Scientist: The target is a CTAG/Pcc1 family protein from Mycenaceae: MSSDPDWHTITIRIPFASAKHALIAMQAIQVDAELQPHAVKRTLSVEEDVLIATFDTLTVRLARLTVNSFLENVDLVVRTLQEFGPQADHRPS

The starting binder is an antibody Fv: VH: QVQLQQWGAGLLKPSETLSLTCAVYGGSLRGYGWSWIRQPPGKGLEWIGEIYGSGTAYYNPSLKSRVTMSVDTSKNQFSLKVSSVTAADTAVYFCARLELEDDGLDVWGKGTTVTVSS VL: QSVLTQPPSASGTPGQRVSISCSGSSSNIGSGPVWWYQQLPGTAPKLLIFTNNKRPSGVPDRFSGSKSGTSASLAISGLRSEDEADYYCAAEDRILDVDVFGTGTKVTVL

Co-folded model of the target and the binder:
């Protein structure tokens, strides 16, 4: 619980084709460390096949920046998984 | 190392549409915000809005009805349009990068002087 | 629209310390971080201080920032002729949902 000024909180839920894909996406996105830990807190988790990201930021501008950067990264991961996903997850018959 | 180069028509008549473009060199549009700021002669700075590589834009509420921003990822450029200009839109217009680490405007273009004639 | 108020000018001789105040409100400086920009004559602004008191790479340590309550301050120690410029504070206004810039302070080196 914050004892400070109003933080902005945003939660985004991204479904993936499988729990394995959601975990791969989380690991790929987790590599980027937060450069302003006193002003931005990002929490990533996976529940079943859903990637969950929660952002707490001191300013609306940081919320916009971090959320949009995350969505750009999700798009990149999704395109990578679609390109190689059938080979990784595909099970004949 | 990132540099911004901006251009567009500098002399407009009232009611015309201002159109400016900013090209990004030495870096990517991804992972940053891209802002437009203007400075009327002898006055301070006014934030116009910002756009992201996703195409999502956010505008100053006082200008929102007349402003449109766009991004062209294939050209690594972003653009500003301001419709129905008046003398009040006369200013130097700057493009700038919003950086996550600083969350400030850390790289600026050189400015484009826009004059709206009578 | 809420504007951050700065003195219109400040001056000093080389080697002196000059301070620039920036007065805001609870909806901007009082609820979030402050930035400072330096604008040399005829040029674009340059980020000088971010997040109240931090300097980007390449900014000399004679520039320092601080914040208290709804006010912020930029200090220039060891004043040099190249510091002659306009200085702007900036903050996000939580109620107006917009970036606000200070009125600007022209620093003159005597």

Where do they meet?

Colleague: Mainly along a target helix carrying positive R61 and R64, hydrophobic L62 and L65, polar N68 and negative E72, with further contacts at loop residues such as Q36 and T59. Every structure and effect here is a computed prediction rather than a measurement. Binder residues are marked HC for heavy chain or LC for light chain, and unmarked residues are the target's. Numbering runs sequentially along each chain.

Scientist: What is your best estimate for binding with HC D103N, LC T51S and LC D99Y together?

Colleague: Weaker than the start, by this estimate. Originally, HC D103 rests against L62, LC D99 forms a salt bridge with R61, and LC T51 has no lasting contact. The mutant has no reliable pose. Removing two acids near an arginine-bearing surface may be the cost, but the changes can't be separated.

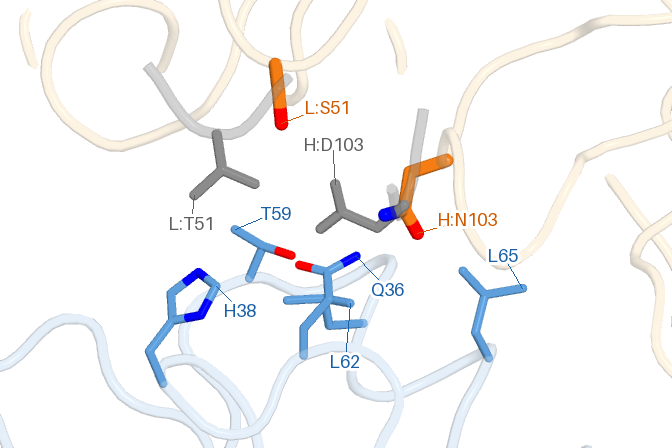
HC D103N and LC T51S with target Q36, T59 and L62, showing old side chains in gray, new ones in orange and target residues in blue. Dashes in these pictures mark polar contacts in a single prediction; the text goes by what most predictions agree on, which may be fewer bonds.

Scientist: Which direction does binding move with HC Y58L, HC L98Y and HC D103F?

Colleague: Sharply downward, in the prediction. HC Y58 in CDR-H2 lies against R64 and hydrogen-bonds to N68. In CDR-H3, HC L98 touches R61 and L65, while HC D103 meets L62. Two new rings might crowd the helix, and leucine cannot supply the hydrogen bond, but the mutant's placement is too uncertain to tell.

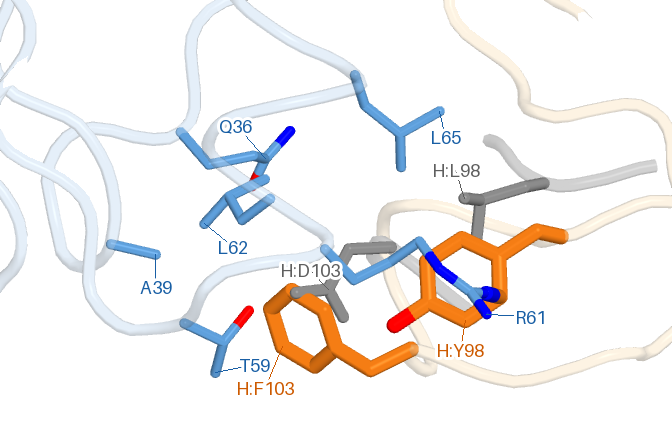
HC D103F and HC L98Y with target R61, L62 and L65.

Scientist: Tell me what HC E50L, HC Y58F and LC D99Y do to affinity.

Colleague: They greatly lower predicted affinity. They remove the acids that pair HC E50 with R64 and LC D99 with R61, plus the HC Y58 hydroxyl. No dependable pose emerges, though leaving both arginines short of a partner is a plausible cause.

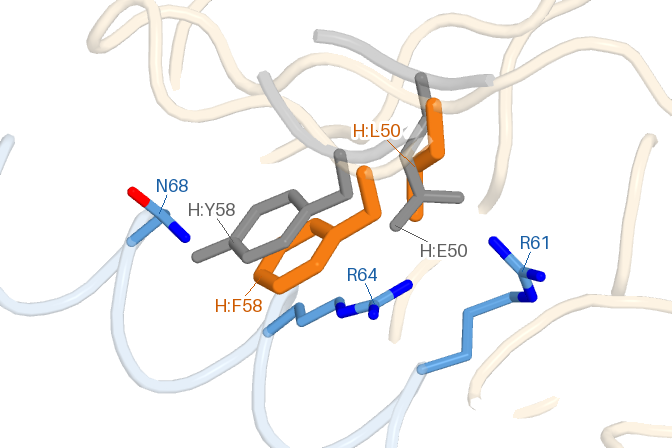
HC Y58F and HC E50L, laid onto the earlier design's pose, with target R61, R64 and N68.

Scientist: Does HC Y58F alone strengthen, weaken or preserve binding?

Colleague: Weakens it, by this estimate. Phenylalanine keeps the ring that lies against R64 but lacks the hydroxyl for N68. That suggests the hydrogen bond matters, although the new contacts are unresolved.

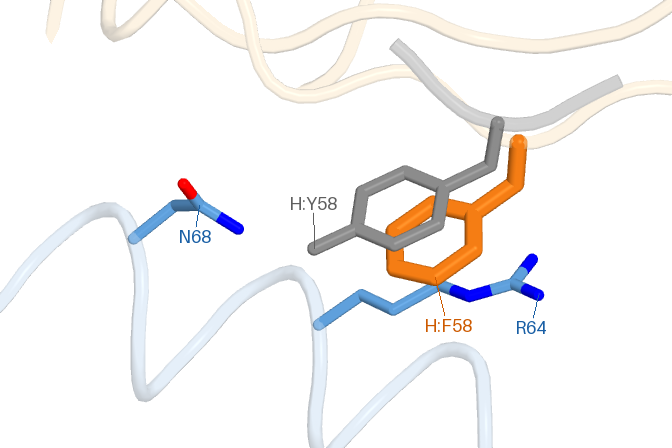
HC Y58F, laid onto the earlier design's pose, with target R64 and N68.

Scientist: Which way does binding go with HC Y58Q?

Colleague: Downward, as modelled. Glutamine can hydrogen-bond but offers R64 no aromatic face. Again the pose is uncertain, but polarity alone seems a poor substitute for tyrosine.

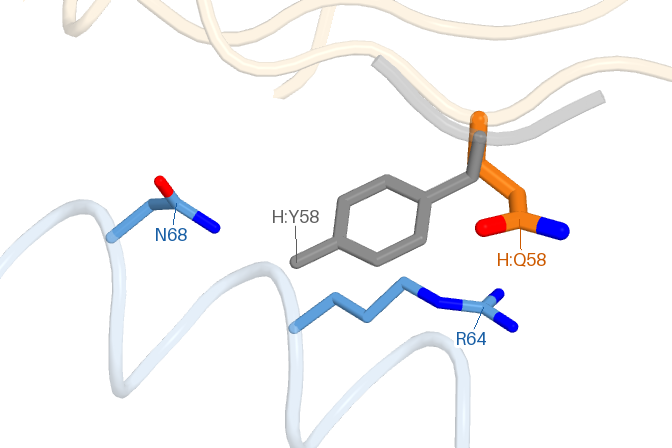
HC Y58Q with target R64 and N68.

Scientist: What do HC D102E, LC S31R and LC D97E do to affinity?

Colleague: They raise predicted affinity greatly, and this mutant replaces the start as the running best. In CDR-L3, the longer LC E97 trades a salt bridge with R64 for a backbone hydrogen bond to it and packing against V60. HC 102 still only grazes Q36, and LC 31 loses its faint touch on P5.

Elsewhere, HC R30 gains a salt bridge with E72 and HC T56 a hydrogen bond to N68, while LC R94 loses its salt bridge with D6. The interface may settle better overall, but no single change can take the credit.

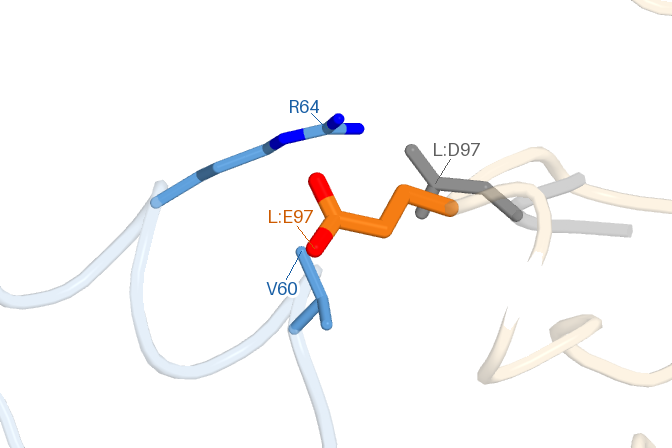
LC D97E with target V60 and R64.

Scientist: On that background, what is your estimate for HC Y52R, HC T56Q and HC E99S?

Colleague: Much weaker binding is expected. HC Y52 covers R64, L65 and N68, whereas arginine touches L65 and bonds to the R64 backbone. HC Q56 loses the N68 hydrogen bond, HC S99 loses a marginal contact with L65, and HC R30 and HC G31 lose hydrogen bonds to E72. Replacing a broad ring with positive charge beside R64 probably contributes.

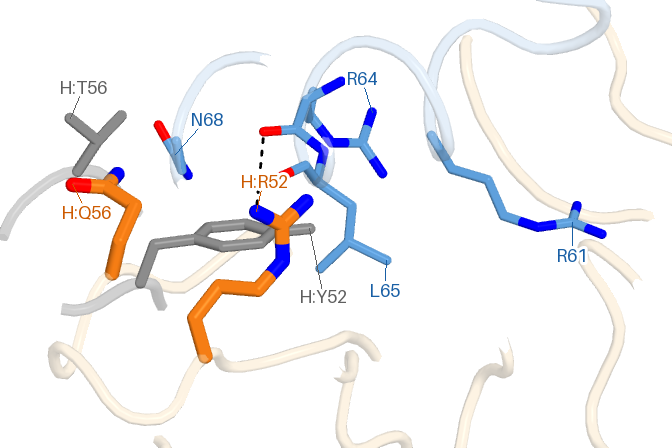
HC Y52R and HC T56Q with target R64, L65 and N68.

Scientist: Where does binding move with HC E101G?

Colleague: Nowhere much; the prediction stays about flat. This CDR-H3 residue bonds to Q36 through its backbone, which glycine also does, perhaps explaining the tolerance. HC D103 loses a hydrogen bond to T59 without evident cost. The running best keeps HC E101.

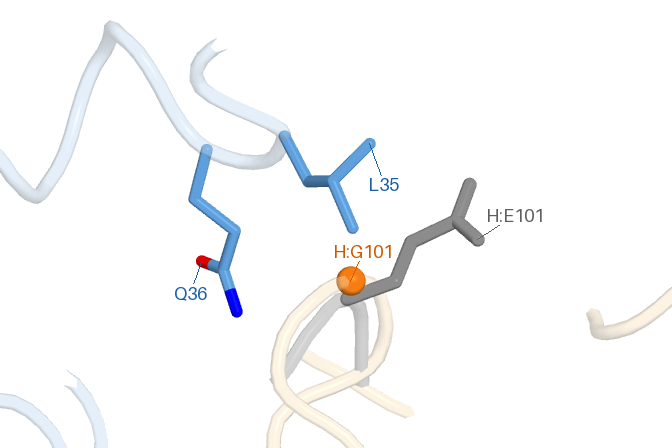
HC E101G with target L35 and Q36.

Scientist: Tell me what HC G53R does to affinity.

Colleague: Raises it, in the prediction, so the change is carried forward. The contacts don't explain why. Arginine, like glycine, only brushes E72, while HC R30 loses its salt bridge there and both HC S54 and HC T56 lose hydrogen bonds to N68.

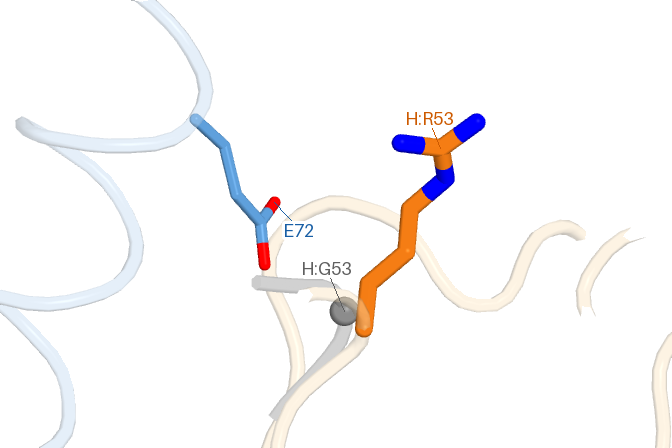
HC G53R with target E72.

Scientist: Does adding HC S54R strengthen, weaken or preserve binding?

Colleague: Strengthens it, by this estimate, giving a new running best. Serine hardly reaches N68, but arginine extends from CDR-H2 along L71 and E72 to form a salt bridge with D75. HC R53 now rests against E72 too. A long, positive side chain appears to suit this acidic stretch of helix.

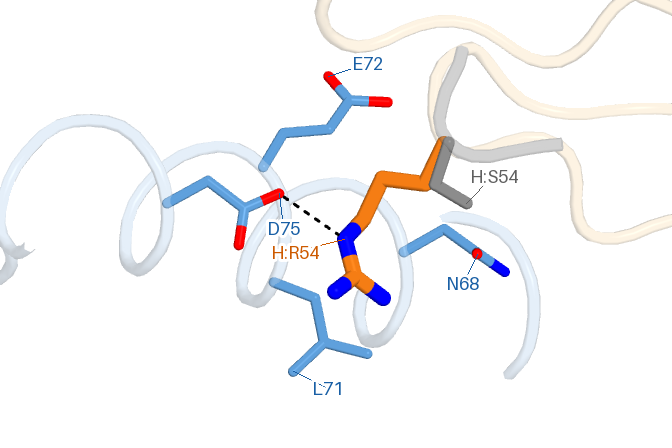
HC S54R with target N68, L71, E72 and D75.

Scientist: Which direction does binding take with HC R30L?

Colleague: Downward, as computed. This CDR-H1 arginine bonds to the E72 backbone and touches L76. Leucine merely lies against E72, and HC R53 loses its packing there. The position seems to benefit from reach and a hydrogen-bond donor.

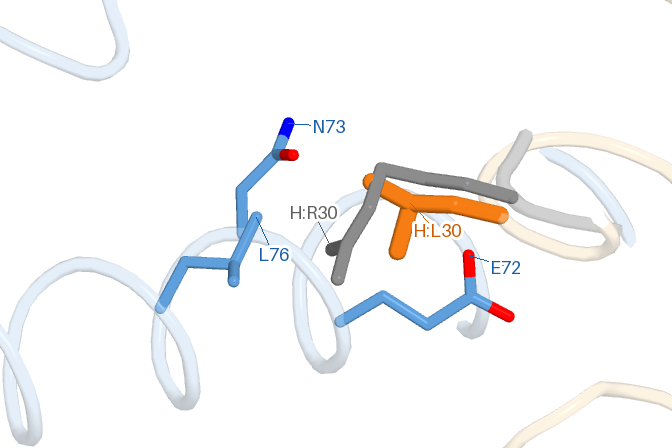
HC R30L with target E72, N73 and L76.

Scientist: What does HC Y52I do to affinity?

Colleague: Lowers it greatly, in the prediction. Isoleucine keeps the N68 contact but gives up R64 and L65. The HC E50 salt bridge with R64 also goes, as does the HC G31 bond to E72. New salt bridges from HC R30 and HC R53 to E72 don't compensate, suggesting that tyrosine's broad ring helps seat its neighbours on the helix.

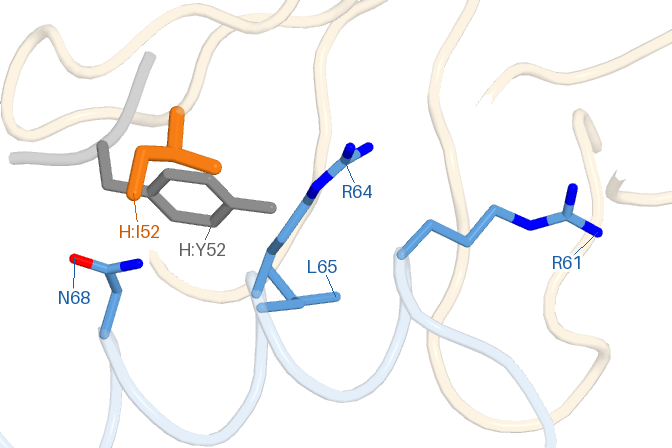
HC Y52I with target R64, L65 and N68.

Scientist: Could you estimate the effect of HC Y58I on binding?

Colleague: A large weakening is predicted. Isoleucine still meets R64 but cannot hydrogen-bond to N68. Packing is also lost between HC R30 and L76, LC P33 and L58, and LC E97 and V60. Taken with the phenylalanine and glutamine mutants, this suggests the position needs ring and hydroxyl together.

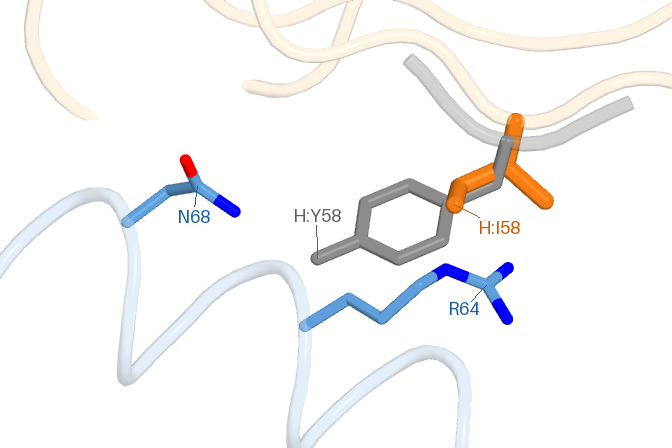
HC Y58I with target R64 and N68.

Scientist: Which way does HC E101L move binding?

Colleague: Downward, as modelled. The backbone bond to Q36 survives, so the contacts offer no explanation. Since glycine is tolerated on an earlier background, leucine's greasy bulk is a likelier cause than the missing charge.

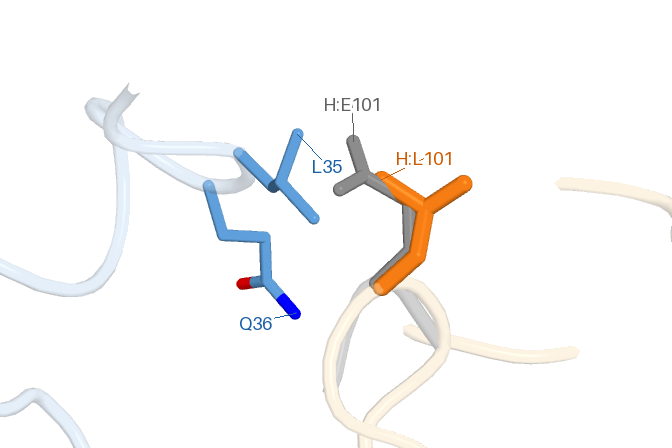
HC E101L with target L35 and Q36.

Scientist: Tell me what HC L100V, HC D103E and LC E92F do to affinity.

Colleague: They sharply lower predicted affinity. HC V100 keeps L65 and adds contacts with L35 and Q36. HC E103 keeps T59 and L62 but loses the salt bridge and backbone bond that aspartate makes with R61 in the running best. LC F92 still touches V60 but gives up T59 and the hydrogen bonds to the V60 and R61 backbone. Some packing elsewhere goes too. Poorer anchoring around R61 is a reasonable inference, though no change is isolated.

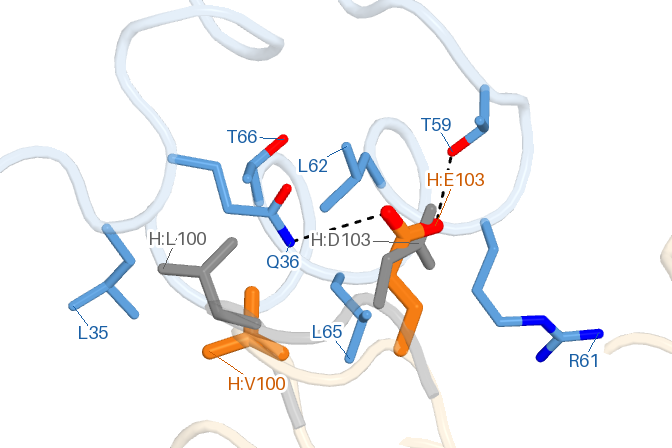
HC L100V and HC D103E with target L35, Q36, T59, R61, L62 and L65.

Scientist: Does HC R54K strengthen, weaken or preserve binding?

Colleague: Weakens it greatly, by this estimate. Lysine retains the D75 salt bridge and the E72 contact but loses L71, and HC R30 leaves L76. Charge alone seems insufficient, and arginine's longer reach and flat end may supply the fit.

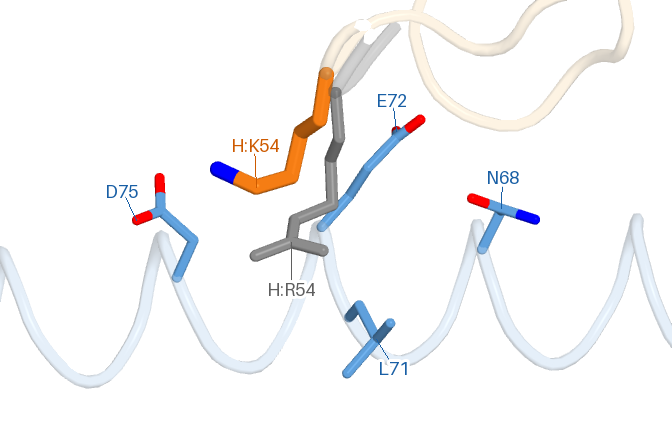
HC R54K with target L71, E72 and D75.

Scientist: Which design is best overall?

Colleague: The one carrying HC G53R, HC S54R, HC D102E, LC S31R and LC D97E. It is predicted to bind far better than the start, with a confidently modelled interface: VH: QVQLQQWGAGLLKPSETLSLTCAVYGGSLRGYGWSWIRQPPGKGLEWIGEIYRRGTAYYNPSLKSRVTMSVDTSKNQFSLKVSSVTAADTAVYFCARLELEEDGLDVWGKGTTVTVSS VL: QSVLTQPPSASGTPGQRVSISCSGSSSNIGRGPVWWYQQLPGTAPKLLIFTNNKRPSGVPDRFSGSKSGTSASLAISGLRSEDEADYYCAAEDRILEVDVFGTGTKVTVL

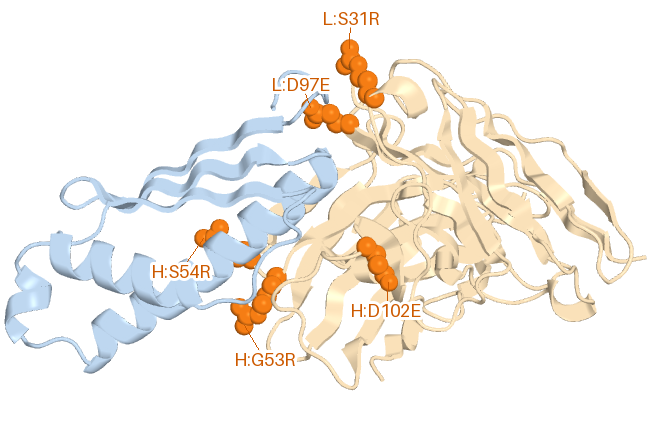
The whole final complex, with the target pale blue, the binder pale orange and side chains that differ from the start as orange spheres.

Scientist: What does this target want from a binder?

Colleague: The predictions favor an aromatic centre with complementary charges on either side. Tyrosine at HC 52 covers R64, L65 and N68, and tyrosine at HC 58 combines packing on R64 with a hydrogen bond to N68. Toward E72 and D75, they favor arginines at HC 30, HC 53 and HC 54. Around V60, R61 and R64, they favor acids at HC 50, HC 103, LC 92, LC 97 and LC 99, although that evidence comes only from combined changes. Leucines at HC 98 and HC 100 cover L65, with the same caveat.

They argue against replacing either tyrosine, stripping out those acids, putting leucine at HC 30 or HC 101, or treating lysine as equivalent to arginine at HC 54.